Nanobody variants against hupR1

The target is hydrogenase transcriptional regulatory protein hupR1 from Gimesia chilikensis: MNWLILLVDDDPLILKSIRGALRPLEQTGTQIWSCHSAKEAIQILEESPIDLIISDENMGEMKGTELLSWVSGHSPETRRIILTGDHSLSPLIDSHSPAGVDAYLTKPFKNQDVLSIVVWLMTN

The starting binder is a nanobody, numbered sequentially along its chain: QLQLVESGGGLVQAGGSLRLSCTASGSTYQMGWFRQGPGKEREFVAVISRSKRLTYYVDSVKGRFTISRDNAKNTLYLQMNSLKSEDTAVYYCAADRRGGVTVPYWGKGTRVTVSS

The predicted pose of the binder on its target:
Amino acid sequence: MNWLILLVDDDPLILKSIRGALRPLEQTGTQIWSCHSAKEAIQILEESPIDLIISDENMGEMKGTELLSWVSGHSPETRRIILTGDHSLSPLIDSHSPAGVDAYLTKPFKNQDVLSIVVWLMTN
Amino acid sequence: QLQLVESGGGLVQAGGSLRLSCTASGSTYQMGWFRQGPGKEREFVAVISRSKRLTYYVDSVKGRFTISRDNAKNTLYLQMNSLKSEDTAVYYCAADRRGGVTVPYWGKGTRVTVSS
């Protein structure tokens, strides 16, 4: 598997946790990039084809859902996941969801939950 | 509304084999297997794409389990060889029917018990 995954979160502990959960994919050729802001994420997406973006919802100036709405217009093939502390949101959503969101991961998350959602969305 | 029906579970001795099946009531995109062992949370086991070109297995089952599917029969399989006591679990079939946004449908599960 040769995917390129972009992680967007201003908390470096969250970035480390997600990368750790996805380590089995790195062992099979997947690349995992990370950045700390929506602005950095947009710059990366403008220059590189990204297969999956996982973004925190709350990143200061721009919400994750706003970033992923931009991604859906710019790169509709890029799969899109939101990290959220809001347990009232569905972890997976249907075609009526907010534009640009394919799934939610609720915090706190477990490594296997992160891995299974990513593998599920990407094995299409 | 997609229905998934698992079968093939049972009691088997360590080192033995079982083949699980899951029949979907209609066509699907990706299909996969998850399992939940006693006192454990549900975990991912394996997934296969609709084209069958892409498969992925959790490390603990690589080399022992083989996922496959027959799209003409809307049926998913899991061949489980060299079974270990830690493979004891309820095995669930999952499938995605929608393109674009993934909401897996789930079966009711089939129980696999591996005794020593």

All structures and binding outcomes here are computed predictions, not laboratory measurements.

Q: Are Ala94→Ile and Pro104→Tyr predicted to let the binder engage the target more strongly?

A: No, far less strongly. In the starting design, binder Ala94 and Pro104 both rest against target Trp120, and Pro104 also meets target Leu92. The mutant has no reliable modelled position on the target. Isoleucine may be too bulky beside the tryptophan, though the two changes cannot be judged separately.

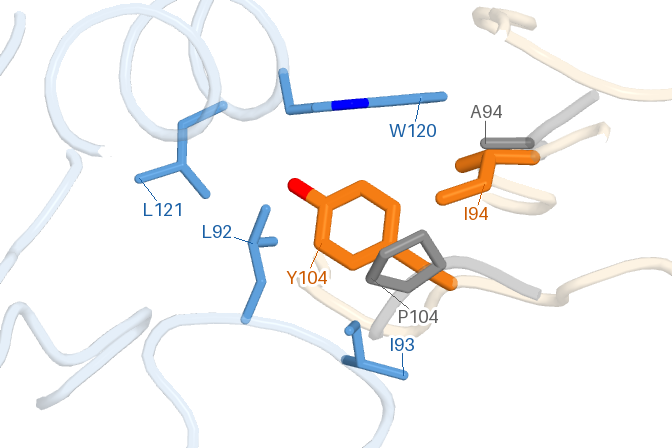
Pro104→Tyr and Ala94→Ile near target Leu92 and Trp120, with old side chains gray, new ones orange and target residues blue. The close-ups each come from a single predicted structure, whose polar contacts are dashed; the text follows the consensus of the predictions, so the two can differ.

Q: What is the predicted binding consequence of Gly32→Arg with Arg98→Met?

A: Decline, and a large one. Binder Gly32 only grazes target Trp120, while Arg98 has no lasting partner. The mutant cannot be placed with confidence. Glycine has no side chain, so a long, charged replacement could crowd the tryptophan.

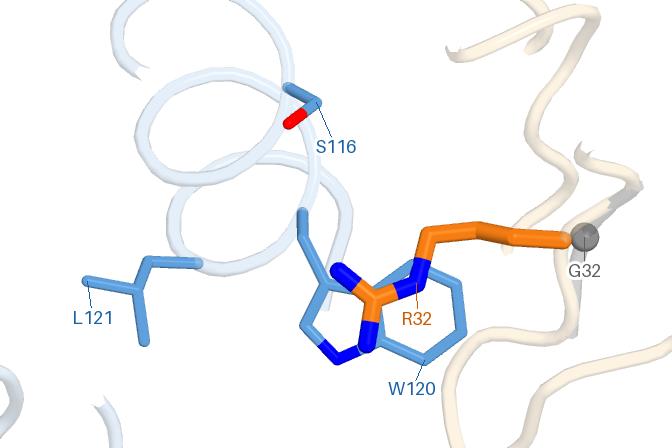
Gly32→Arg laid onto the earlier pose, near target Ser116, Trp120 and Leu121.

Q: Do Gly100→Leu and Val103→Met hurt or help predicted binding?

A: They hurt badly. Binder Gly100 brushes target Arg79, and binder Val103 lies against target Ile93 and Asp94. No dependable complex emerges after the changes. Both add bulk, and losing glycine restricts the backbone, so the loop may no longer fit.

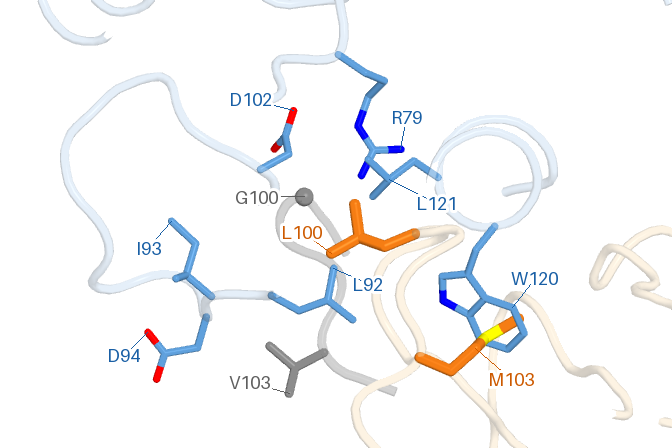
Gly100→Leu and Val103→Met laid onto the earlier pose, near target Arg79, Ile93 and Asp94.

Q: Do Met31→Ser and Gly32→Phe push the binder's expected affinity up or down?

A: Far down. Both original residues lightly touch target Trp120, and the mutant's placement is uncertain. Aromatic rings can stack well on tryptophan, but there may be no room for one here. Removing the methionine could also disturb the binder's own packing.

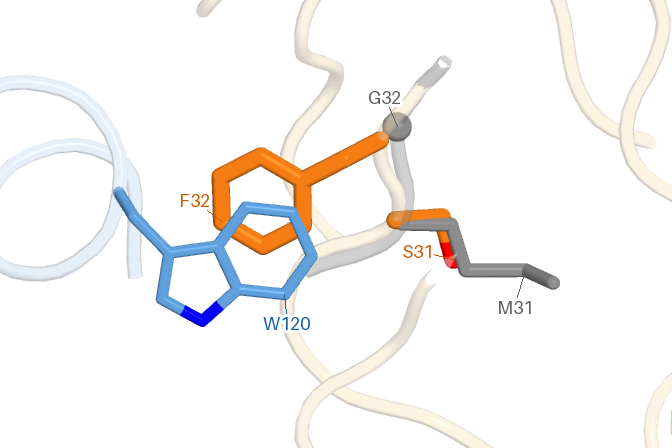
Gly32→Phe and Met31→Ser laid onto the earlier pose, beside target Trp120.

Q: Will Leu54→Ser, Tyr56→Met, Val101→Arg and Thr102→Asn make modelled binding stronger?

A: No, much weaker. Binder Tyr56 covers a hydrophobic patch formed by target Met1, Leu25 and Val119, while the other three residues make only glancing contact. The mutant finds no convincing pose. Losing the broad ring is a plausible cause, but it is not tested alone.

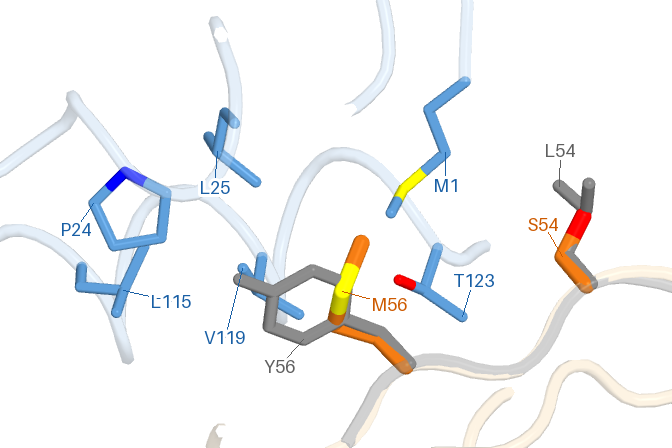
Tyr56→Met and Leu54→Ser laid onto the earlier pose, near target Met1, Leu25, Val119 and Thr123.

Q: What verdict describes the computed effect on binding of Gly32→Ile, Tyr56→Met, Val101→Asn and Thr102→Asp?

A: Decline, by a wide margin. Binder Val101 and Thr102 skim target Ile93 and Asp102, so the new aspartate may face a like charge. The mutant also removes the ring from the hydrophobic patch and adds bulk near target Trp120. Without a trustworthy pose, each remains only a possible cause.

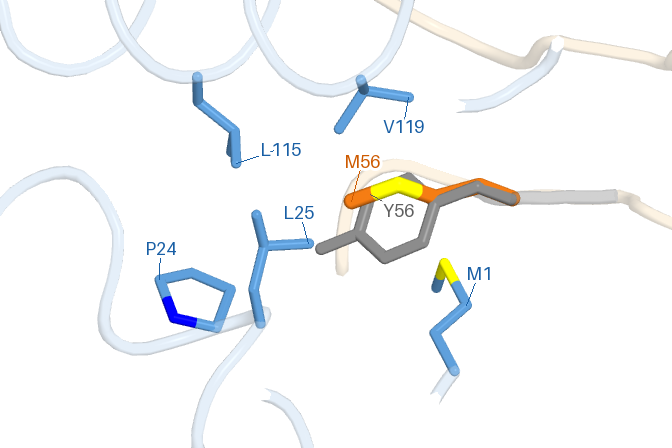
Tyr56→Met laid onto the earlier pose, near target Met1, Leu25 and Val119.

Q: Say whether Arg50→Trp, Leu54→Ile, Tyr56→Arg and Val103→Thr are expected to hurt or help binding.

A: They hurt greatly. Binder Arg50 and Leu54 just reach target Asn124 and Thr123, respectively, whereas binder Tyr56 and Val103 sit firmly on the target. The mutant's arrangement is unresolved. A charge facing target Leu25 and Val119, and a hydroxyl facing Ile93, may suit those nonpolar partners poorly.

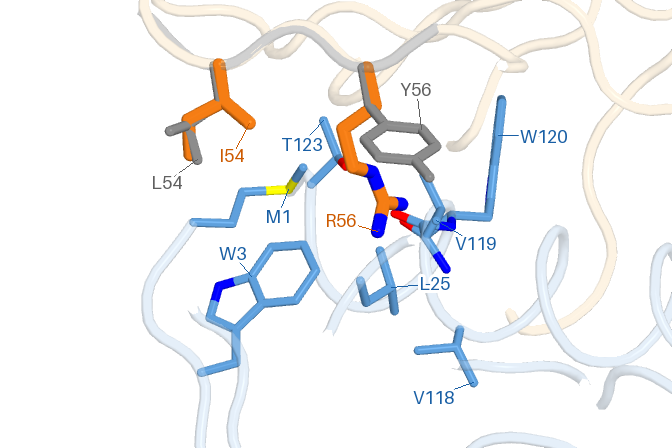
Tyr56→Arg and Leu54→Ile laid onto the earlier pose, near target Leu25, Val119 and Thr123.

Q: Which way do Tyr29→His, Gln30→Phe, Ile48→Leu and Val101→Tyr move predicted affinity?

A: Sharply down. Binder Gln30 leans on target Trp120 and hydrogen-bonds to its backbone, while the other three residues have faint or no steady contact. The mutant does not settle into a credible complex. A phenylalanine side chain cannot make that hydrogen bond, which may explain part of the loss.

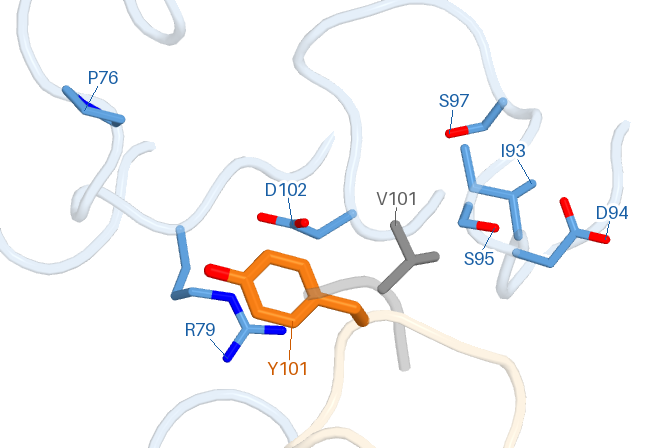
Val101→Tyr laid onto the earlier pose, near target Arg79, Ile93 and Asp102.

Q: Is the binder expected to hold the target more tightly with Gly32→Ile and Arg98→Lys?

A: No, far less tightly. The mutant has no reliable pose to inspect. Lysine keeps the charge at a binder position without a steady partner, so suspicion falls on isoleucine crowding target Trp120. That fits the other replacements of binder Gly32, although none is made alone.

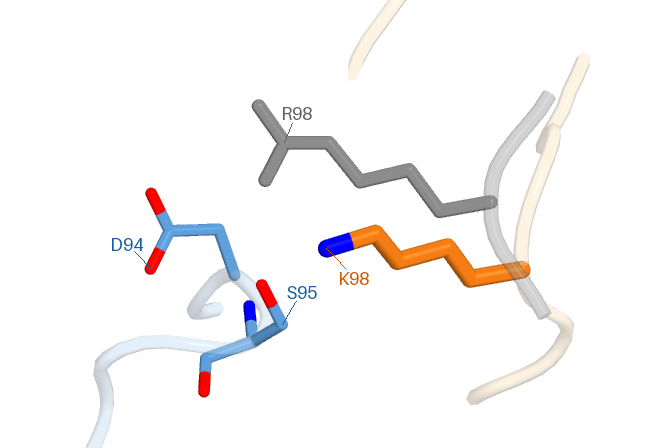
Arg98→Lys laid onto the earlier pose, near target Asp94 and Ser95.

Q: Sum up the modelled binding consequence of Ser49→Tyr with Ala95→Tyr.

A: Decline, a steep one. Binder Ser49 fits against target Thr123, and binder Ala95 has marginal contact with target Trp120. Where the mutant sits is unclear. Large rings may overfill spaces that suit these small residues.

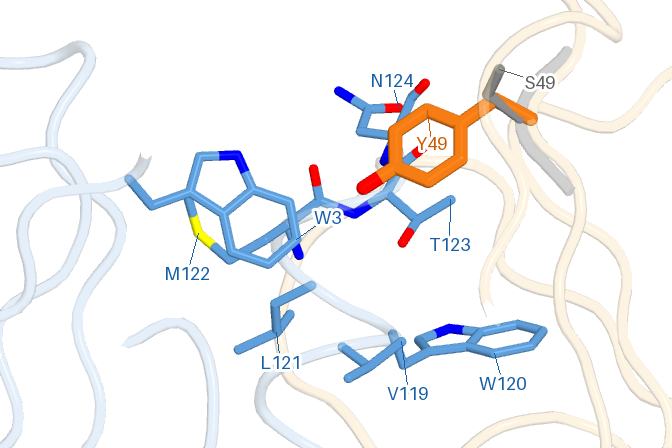
Ser49→Tyr laid onto the earlier pose, near target Trp120, Thr123 and Asn124.

Q: Are Ala95→Met and Thr102→His predicted to hurt or help binding?

A: They hurt, though less severely than the preceding changes. Binder Ala95 borders target Trp120, and binder Thr102 grazes target Ile93 and Asp102. These faint contacts explain little, and the mutant cannot be positioned reliably. The starting sequence remains the best design so far.

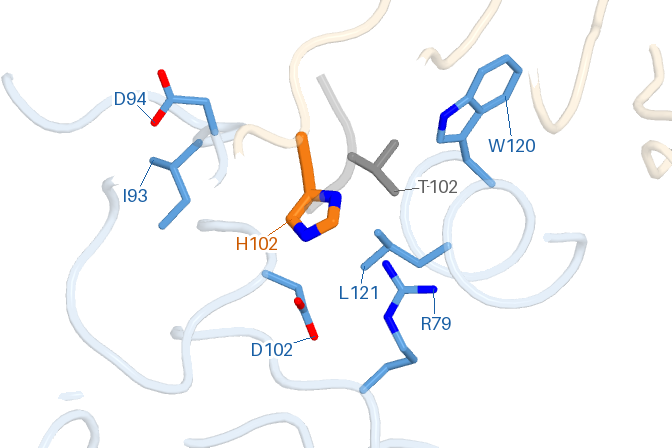
Thr102→His laid onto the earlier pose, near target Ile93, Asp102 and Trp120.

Q: Does computed affinity go up or down with Gln30→Arg and Pro104→Phe?

A: Far up. Binder Gln30 engages only target Trp120, but Arg30 hydrogen-bonds to the backbone of target Trp120, Leu121 and Thr123, lies along those residues, and also bonds to Asn124. Arginine's long, positive side chain suits the exposed carbonyls at the end of a helix, apparently outweighing the nearby like charge of target Arg79.

Binder Phe104 keeps proline's contact with target Trp120 but gives up Leu92. Elsewhere, binder Asp96 gains a hydrogen bond to target Trp120, and binder Glu41 no longer sits close to the like charge of target Asp113. The two changes share the credit, and both carry forward.

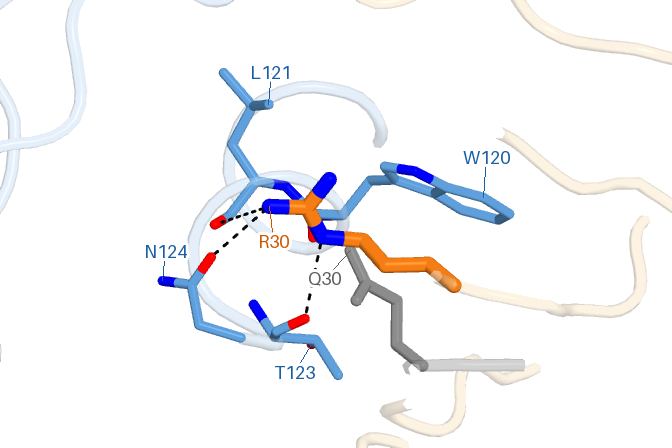
Gln30→Arg with target Trp120, Leu121, Thr123 and Asn124.

Q: Will Leu54→Asn, Gly99→Thr, Thr102→Ile and Phe104→Tyr strengthen predicted binding over the best design so far?

A: Yes, it is stronger. Binder Asn54 replaces leucine's glancing contacts with a hydrogen bond to the backbone of target Asn124, which binder Ser49 now also touches. Binder Ile102 keeps the backbone pairing that Thr102 makes with target Asp102, and trades a further hydrogen bond for hydrophobic contact with target Ile117, Trp120 and Leu121. Binder Tyr104 reaches target Ile117 as well as Trp120, while position 99 stays unengaged.

Fuller coverage of the helix's nonpolar face and the new hydrogen bond may both contribute. All four changes carry forward.

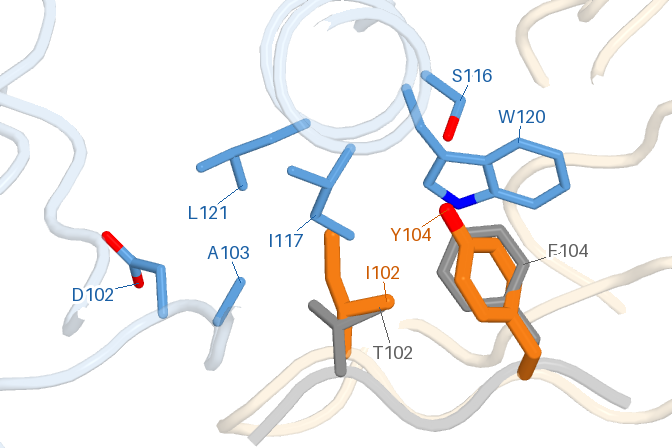
Thr102→Ile and Phe104→Tyr with target Asp102, Ile117, Trp120 and Leu121.

Q: What happens to expected binding with Tyr29→Thr and Tyr56→Phe?

A: Decline, and a marked one. Binder Phe56 still covers target Leu25 and Val119 and also touches Met1, so lost packing there does not explain it. Binder Thr29 loses tyrosine's light touch on target Asn124. Neighbouring binder Arg30 loses its packing against target Leu121 and its bond to the Thr123 backbone, although it now rests on Thr123 and clears Arg79.

Binder Tyr29 may help position Arg30, or the Tyr56 hydroxyl may matter in a way the contacts miss. Neither change is kept.

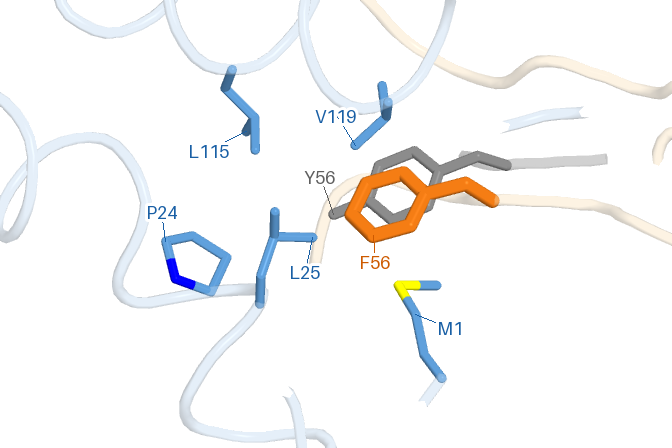
Tyr56→Phe with target Met1, Leu25 and Val119.

Q: Do Thr99→Gly and Ile102→Val hurt or help modelled binding?

A: They help. Binder Val102 preserves the backbone pairing with target Asp102 and rests on Ala103, giving up isoleucine's contacts with target Ile117, Trp120 and Leu121. Those contacts therefore seem dispensable. Binder position 99 has no steady partner either way.

Valine suits an extended, strand-like backbone, and restoring glycine may relax the loop, but the contacts do not settle the cause. Both changes enter the best design so far.

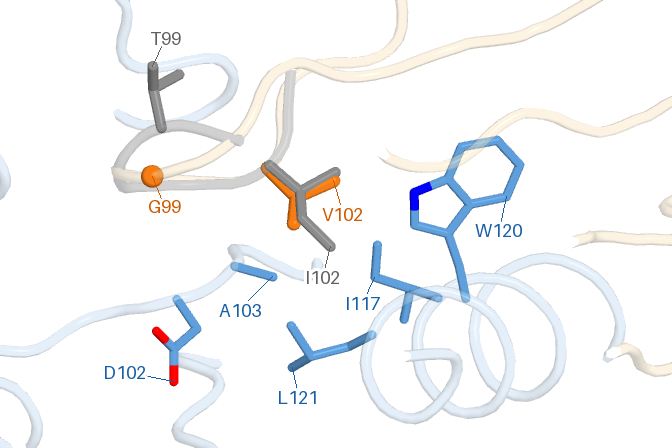
Ile102→Val and Thr99→Gly with target Asp102, Ala103, Ile117 and Trp120.

Q: Would you expect Gly32→Gln, Ile48→Asn, Ala94→Arg and Val102→Ala to push predicted affinity up or down?

A: Down, a long way. The binder adopts a different pose, with its Gln32 hydrogen-bonding to target Glu77, its Arg94 grazing target Glu46, and its Ala102 meeting target Trp33 and Ser48. Binder Asn48 has no lasting contact.

Gone are binder Ala94's packing against target Trp120 and binder Val102's pairing with target Asp102. Long polar side chains at 32 and 94 probably fill the space the tryptophan needs. None of these changes is kept.

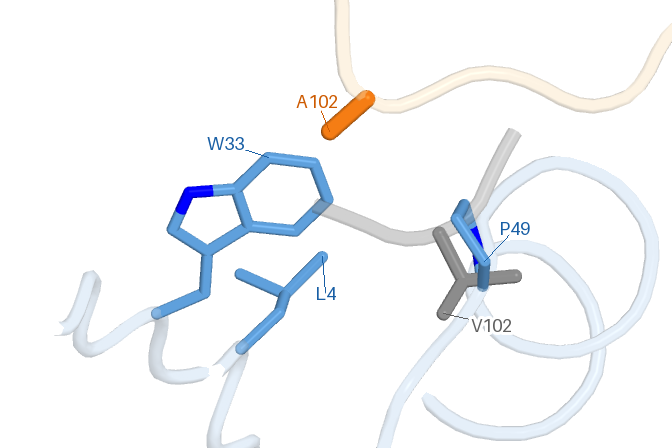
Val102→Ala near target Leu4, Trp33 and Pro49, with the old binder laid onto the new pose.

Q: Are Arg30→Lys, Asn54→Thr, Tyr56→Val and Val102→Gln predicted to make the binder engage more strongly?

A: No, much less strongly. Binder Lys30 retains the bonds to the target backbone but loses the bond to target Asn124, as does binder Thr54 its bond to that residue's backbone. Binder Val56 reaches target Val119 but not Met1 or Leu25, and binder Gln102 touches target Asp102 without backbone pairing.

The pose shifts, giving binder Arg50 a backbone bond to target Asn124 and binder Tyr104 contact with target Ile93 and Leu121, while binder Phe34, Glu41 and Phe44 lose some packing. The combined losses seem to outweigh the gains, and the mutant is dropped.

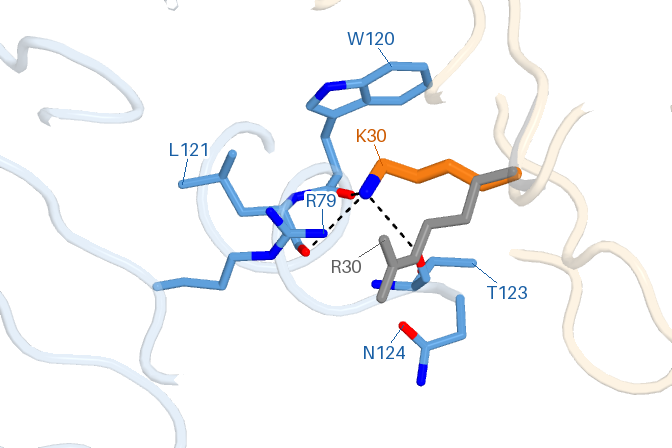
Arg30→Lys near target Arg79, Trp120, Leu121, Thr123 and Asn124, with the old binder laid onto the new pose.

The best design overall carries Gln30→Arg, Leu54→Asn, Thr102→Val and Pro104→Tyr. Its interface is modelled with confidence, and it is predicted to bind far better than the start: QLQLVESGGGLVQAGGSLRLSCTASGSTYRMGWFRQGPGKEREFVAVISRSKRNTYYVDSVKGRFTISRDNAKNTLYLQMNSLKSEDTAVYYCAADRRGGVVVYYWGKGTRVTVSS

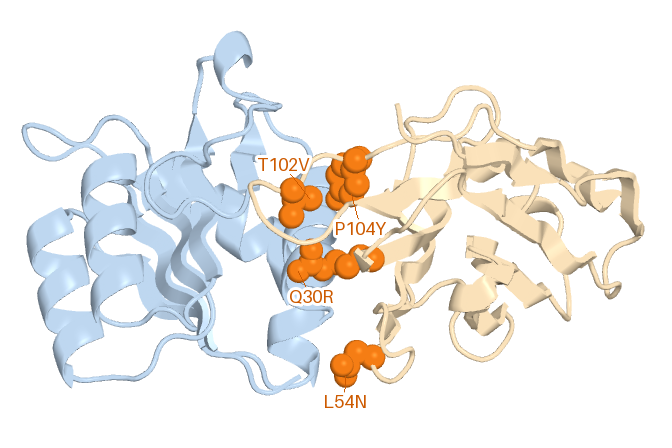
The whole final complex, with the target pale blue, the binder pale orange and side chains that differ from the start as orange spheres.

The predictions favor a binder that surrounds target Trp120 without crowding it. Binder Gly32 and Ala94 stay small, Phe34, Val47 and Tyr104 supply nonpolar surfaces, and Asp96 adds a hydrogen bond. Where the target's last helix ends, they favor hydrogen-bond donors, with arginine at binder position 30 and asparagine at 54. Binder position 102 fares best as a compact valine whose backbone pairs with target Asp102.

Around this centre, the favored design keeps binder Tyr56 over target Met1, Leu25 and Val119, binder Phe44 against target Ser116 and Val119, and binder Glu41 in a salt bridge with target Lys110. Since every mutant combines changes, advice on single positions is inference. Within that limit, the predictions argue against bulk at binder positions 32, 49, 94 and 95, against replacing Tyr29, Tyr56 or Val103, and against losing the backbone pairing at 102.